Q: Which surface of the target does this nanobody cover? The target is a barstar family protein from Erysipelothrix sp.

Target: MSKFVYVLNGKVMKSKKQTHIYLKERFDFPDYYGHNLDALFDMLTGYNDSTKLNIVLIYTDDLIINQPEYGEQLIITLMEASLANDKIQLKISPQKSKSII

Starting nanobody: QVQLQESGGGLVQTGGSLRLSCKASGRDINIWIMAWSRQAPGKQREFVASITWSSGNTYYSGSVKGRFTVSRDNAKETVYLQMNDLKPEDSAVYYCAALASDGDDEDSDYDLYWGRGTQVTVSS

Predicted complex (target, then binder):
């Protein structure tokens, strides 16, 4: 089965601005991307390709340390998108995931 | 393995109330977030409500805010959805979901688990 694995590094996401610059670049979102969680949700729930997106968020301990409130909101947004779109799969790793390496 | 079992669905009249429960079971499970989703025939699945397991912070979709309340009992590993002022458009299969781990390592990954769903039907 084909797969796209998008590894998101929690160490990189140190502010709201840096988070969305990182996510836009990582997902190759178009220039109209709104750089907020509502925009992220819309992009992910609108994804409709034959290939599933496998999102693996690693170093989530660091994400939460860097952004205690926004980091949680990001994780909730990713979960909500996965609940609304069966093309979006989600795995969360406190540290570096063994399943990636 | 994490297993989720919903209960409490049924038939209720418009304006009525219903309480759903979802129990998580498995060995060495750690729950981060539990949530409710729903899907009506011919419609896309939609998020309903979620609760962060340790903090108890809750999140609701706009369509249910003010009418539904999510809560949890950490000791029973159970999430609840109290649904008040029910409307025909709330009719759907309600699914429990959990972001959880089932490894005995503190570095274990969290995956998204789904229940089988429970039917809620609101008659006019």
């Amino acid at each position: 089965m084909s797969k796209f694995v998008y590894v998101l590094n929690g160490k990189v996401m140190k502010s709201k601005k840096q988070t969305h610059i990182y996510l836009k670049e990582r997902f190759d979102f178009p220039d109209y991307y709104g750089h907020n969680l509502d925009a992220l949700f819309d992009m992910l729930t609108g994804y409709n390709d034959s290939t599933k997106l496998n999102i693996v968020l690693i170093y989530t301990d660091d994400l939460i340390i860097n952004q205690p409130e926004y980091g949680e909101q990001l994780i909730i947004t990713l979960m909500e998108a996965s609940l609304a779109n069966d093309k979006i799969q989600l795995k969360i790793s406190p540290q570096k995931s063994k399943s990636i390496i | 393995q994490v297993q989720l079992q919903e209960s409490g669905g049924g038939l209720v009249q418009t304006g009525g109330s219903l309480r759903l429960s979802c129990k998580a079971s498995g060995r060495d499970i750690n729950i981060w977030i539990m949530a409710w989703s729903r899907q009506a025939p011919g419609k896309q699945r939609e998020f309903v409500a979620s609760i962060t397991w340790s903090s108890g912070n809750t999140y609701y979709s706009g369509s249910v805010k003010g009418r539904f309340t999510v809560s949890r009992d950490n000791a029973k590993e159970t999430v609840y959805l109290q649904m008040n002022d029910l409307k025909p458009e709330d009719s759907a299969v309600y699914y429990c979901a959990a972001l959880a781990s089932d490894g005995d390592d503190e570095d274990s990954d969290y995956d998204l688990y789904w229940g089988r769903g429970t039917q809620v039907t609101v008659s006019s």

A: It covers a hydrophobic patch formed by the target's helical I75, I76, M79 and L83 and the strand residues L90 and I92, with charged E72, E80 and K91 nearby. Numbering is sequential along each chain, not an antibody scheme. None of these binders has been made or tested; structures and outcomes alike are computed.

Q: Would L112D, in the binder's CDR3, tighten or loosen the grip on the target?

A: Loosen it greatly, the predictions say. L112 rests against the target's M79 and L83, and with aspartate no reliable bound arrangement emerges. Burying a charge among those nonpolar side chains is probably too costly.

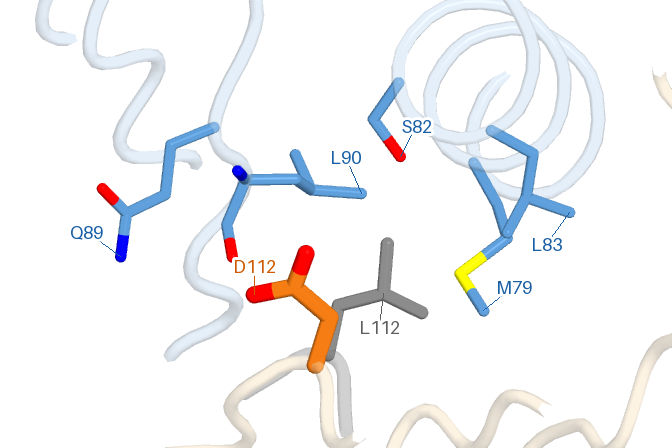
L112D near target M79 and L83, with the old side chain gray, the new one orange and target residues blue. Here and below, any dashes link polar atoms that lie close in one sampled model; the text follows the consensus of the predictions, so the two can differ.

Q: What would you anticipate from W32Y in CDR1?

A: A predicted improvement, making this the baseline, the design that later variants build on and are compared with. Tyrosine keeps tryptophan's contacts with target I75 and I92. The binder's I33 and T52 also reach target I76, and its F47 reaches L83, so the smaller ring may let the surfaces settle closer.

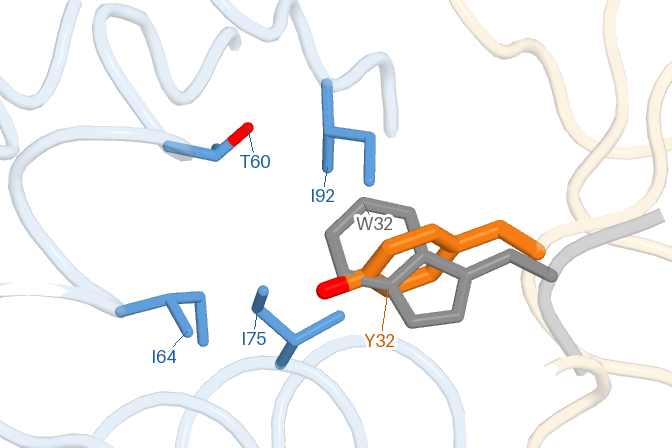
W32Y beside target I75 and I92.

Q: Would Y32R+L99F bind better or worse than the baseline?

A: Worse, as modelled. R32 trades packing against target I75 and I92 for M79 and a salt bridge to E72, while the binder's T52, N57 and Y59 lose their E72 contacts. In CDR3, F99 gains target S82 and L83 but leaves I92. Either replacement could be responsible.

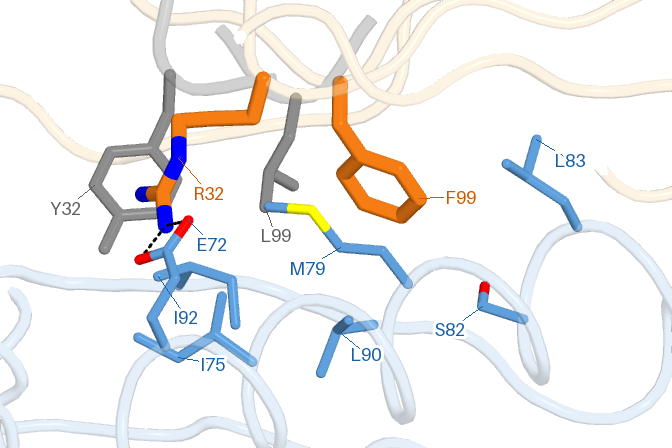
Y32R+L99F with target E72, I75, M79, L83 and I92.

Q: Does E106P tighten or loosen the grip?

A: Neither, by prediction. Glutamate and proline at this CDR3 position both merely graze the target's P94, so there seems little to gain or lose. The baseline keeps E106.

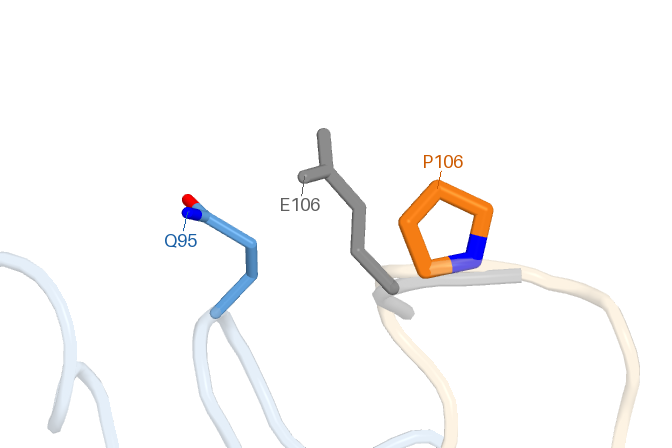
E106P near target Q95.

Q: If you tried S55E+L99V, what would you expect for binding?

A: A computed decline. In CDR2, S55 only brushes target E72, and glutamate finds no lasting partner. The shorter V99 holds target M79 and I92 but misses L90. Although binder A35 gains M79, contacts from R45, F47 and T52 to the helix disappear. Charge repulsion or poorer filling could each contribute.

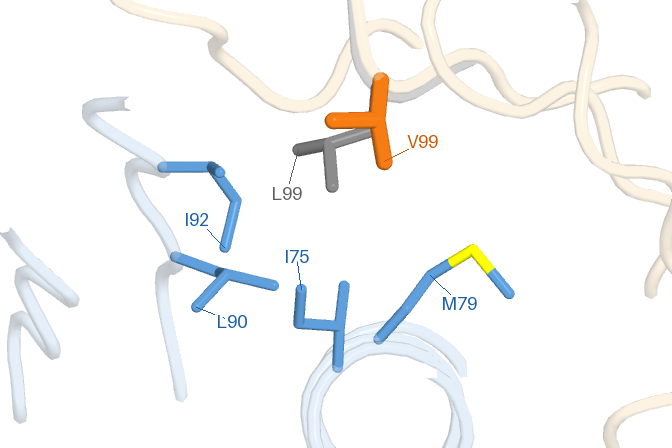
L99V among target I75, M79, L90 and I92.

Q: Would the Y32I variant bind better or worse?

A: Worse, in the prediction. Tyrosine lies against target I75 and I92, whereas isoleucine hardly reaches I92, and binder D109 loses hydrogen bonds to the target's S97 and S99. Being hydrophobic is apparently not enough here; reach may matter.

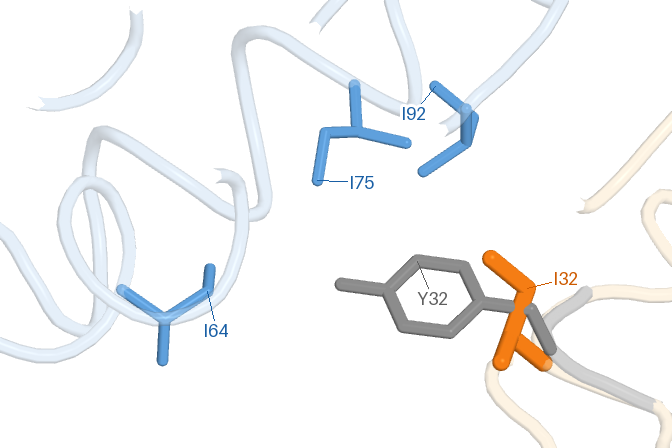
Y32I with target I64, I75 and I92.

Q: And would L112I tighten the hold or loosen it?

A: It is predicted to tighten it, and I112 joins the baseline. The side chain moves from target M79 and L83 to L90, which binder L99 stops touching. Isoleucine keeps the site nonpolar and its branching may fit better, though the exchange of contacts alone does not explain the gain.

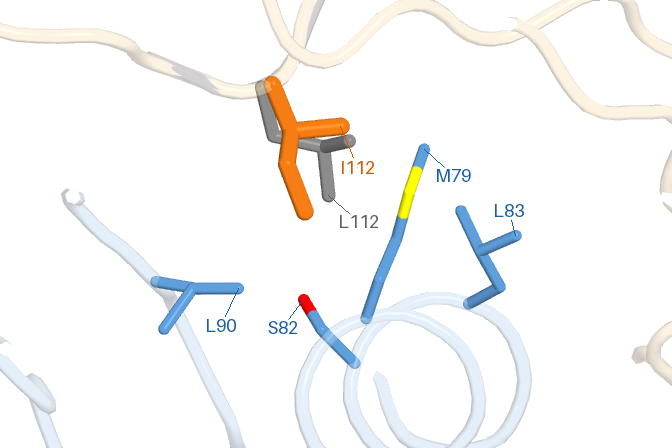
L112I beside target M79, L83 and L90.

Q: What outcome would you anticipate for Y32Q+L99P?

A: A steep decline in predicted binding. Q32 leaves target I75 and hydrogen-bonds to T60. P99 still meets target M79 and I92, but binder R45 loses its hydrogen bond to the L83 backbone. Proline may distort the base of CDR3, although this pair cannot separate the two effects.

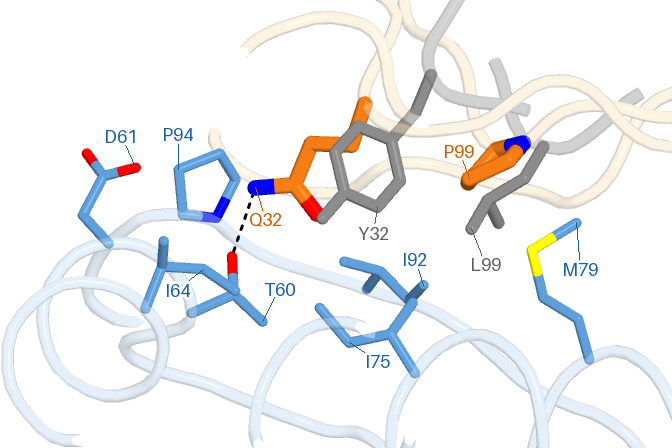
Y32Q+L99P with target T60, I75, M79 and I92.

Q: Is Y32K+D107N better or worse than the baseline?

A: About the same, as computed, so neither is kept. K32 lies against target I92 instead of I75, its long chain perhaps standing in for the ring. N107 retains contact with target Q95 while removing a negative charge near D61. Both could be neutral, or their effects could cancel.

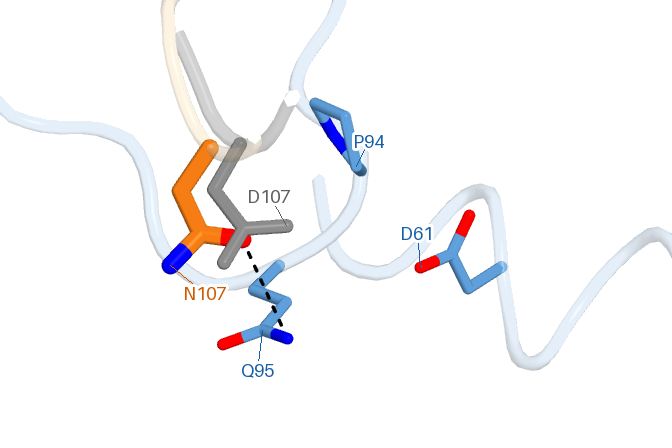
D107N near target D61, P94 and Q95.

Q: Would L99R strengthen or weaken the grip?

A: Weaken it severely, according to the predictions. Leucine nestles against target M79 and I92, while the arginine variant has no convincing way to dock. A long, charged side chain probably finds neither room nor a partner there.

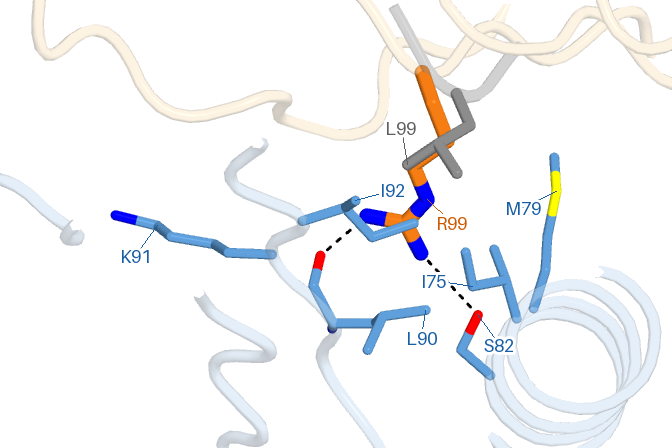
L99R among target M79, L90 and I92.

Q: What would you expect from T52L in CDR2?

A: Essentially no change in modelled binding, so T52 stays. Both side chains touch target E72 and I76. Binder S50 gains a hydrogen bond to target E80 as N57 loses its bond to E72, plausibly an even trade.

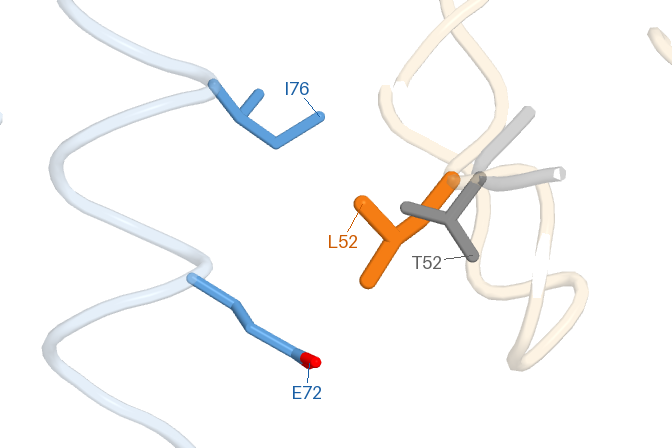
T52L beside target E72 and I76.

Q: Would L99P alone bind better or worse?

A: Far worse, by prediction, even without Y32Q. Proline keeps target M79 and I92 and adds L90, but the binder shifts. Its Y32 slides from target I75 to T60 and P94, and its R45 again loses the L83 backbone. Proline's rigid backbone, with no amide hydrogen, may misplace the surrounding loops.

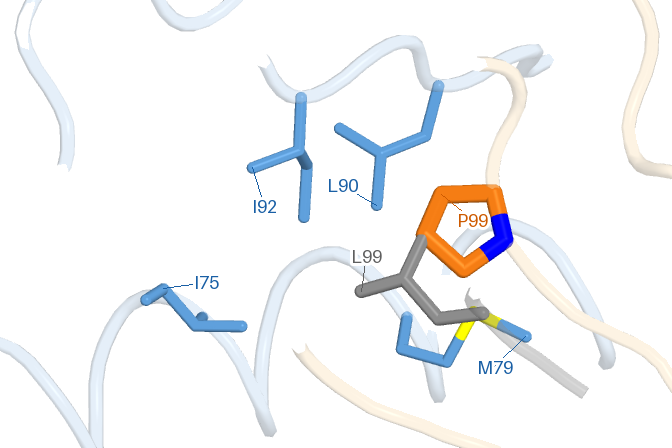
L99P with target I75, M79, L90 and I92.

Q: Does Y110D in CDR3 tighten or loosen the hold?

A: The modelled hold loosens sharply. The backbone hydrogen bond with target I92 survives, but the ring's packing against I92 and P94 is gone. Backbone pairing seems insufficient when a short, charged side chain leaves that nonpolar surface uncovered.

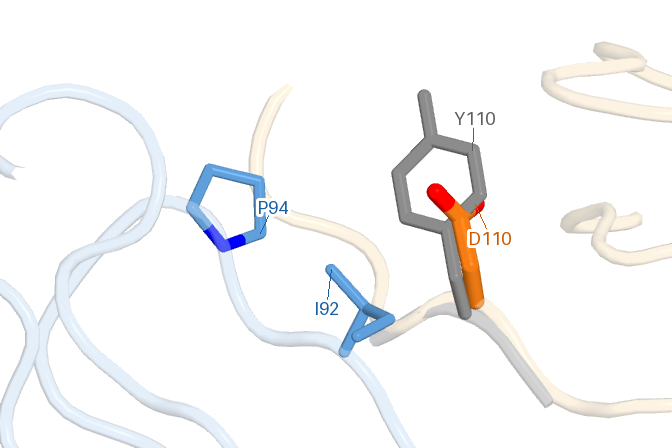
Y110D beside target I92 and P94.

Q: If you tried N30R+Y59G, what would you anticipate?

A: An improvement in predicted binding, and both enter the baseline. Binder position 30 has no lasting target contact before or after. G59 gives up tyrosine's hydrogen bond to target E72 and packing against I76, and just skims E80. Meanwhile binder S50 gains packing and a hydrogen bond with E80, and I33 reaches target I75. Removing the ring may let its neighbours approach, but neither replacement can be credited alone.

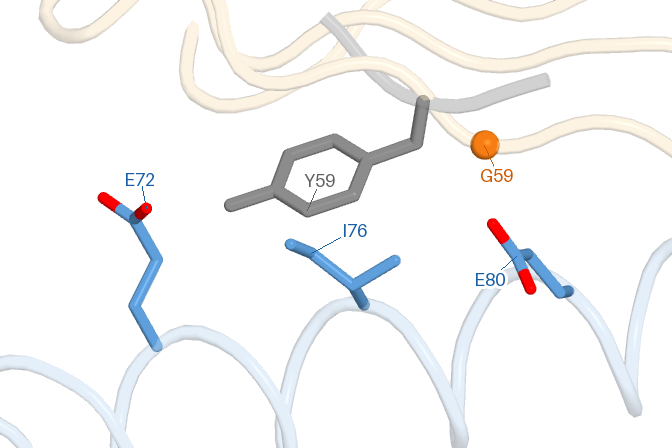
Y59G with target E72, I76 and E80.

Q: Would D109N+Y110R bind better or worse than that baseline?

A: Worse, as computed. Neutral N109 keeps the hydrogen bond to target S93 but loses the salt bridge and packing with K91. R110 holds target I92 but releases P94, and binder Y32 comes off I75 and I92. Lost charge pairing and lost ring packing may both matter.

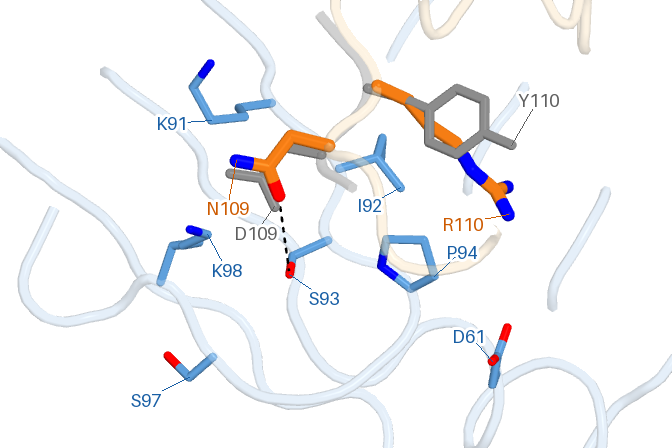
D109N+Y110R along target K91, I92, S93 and P94.

Q: Would I33V+D107N tighten or loosen the grip?

A: Likely neither, the predictions suggest, and the baseline stands. The smaller V33 keeps target M79 but drops I75 and I76, while N107 again removes the charge near target D61. That relief might offset the lost packing, but the contacts do not settle it.

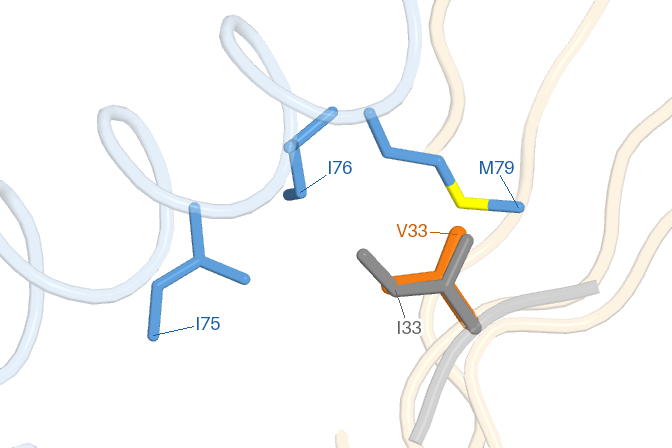
I33V beside target I75, I76 and M79.

Q: What would you expect from L99H?

A: A large drop in predicted binding. Histidine keeps target M79 but swaps I92 for L90, and binder S50 loses its packing against E80. A flat, polar ring probably suits this hydrophobic site poorly.

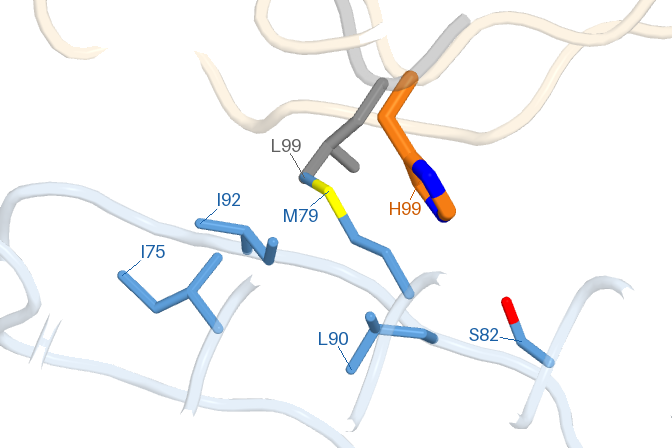
L99H among target M79, L90 and I92.

Q: Which design is best overall?

A: The one carrying N30R+W32Y+Y59G+L112I. It is predicted to bind far better than the starting nanobody, and its interface is modelled with confidence.

Its sequence: QVQLQESGGGLVQTGGSLRLSCKASGRDIRIYIMAWSRQAPGKQREFVASITWSSGNTGYSGSVKGRFTVSRDNAKETVYLQMNDLKPEDSAVYYCAALASDGDDEDSDYDIYWGRGTQVTVSS

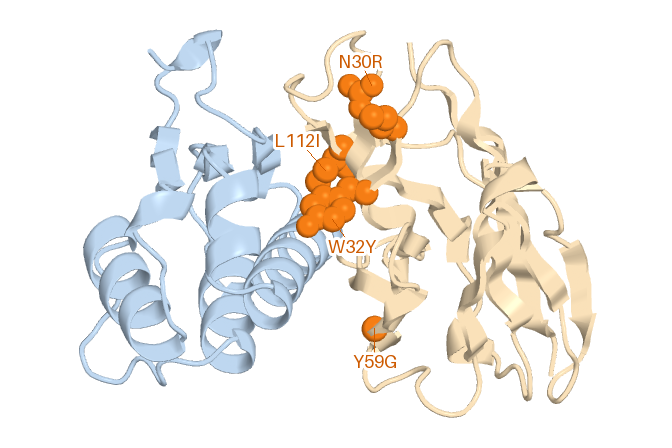
The final complex, with the target pale blue, the binder pale orange and side chains that differ from the start as orange spheres.

Q: So what does this target want from a binder?

A: The predictions favor well-fitted nonpolar side chains across its helix and strand. On the binder, that means leucine at 99 against M79 and I92, isoleucine at 112 against L90, and tyrosine at 110 covering I92 and P94 while its backbone pairs with the strand. At 32 they prefer tyrosine to tryptophan or isoleucine, though lysine is tolerated alongside D107N.

Around that core, the binder's I33, F47 and W114 cover the helix, and R45 bonds to its backbone. Polar residues meet the charged rim: binder D109 and D111 pair with target K91, S50 with E80, and S55 and N57 with E72. Binder positions 52 and 106 tolerate the replacements tried, and glycine at 59 is favored together with arginine at 30.

The predictions argue most strongly against aspartate at binder positions 110 or 112, and against arginine, histidine or proline at 99, where every variant lacking leucine fares worse.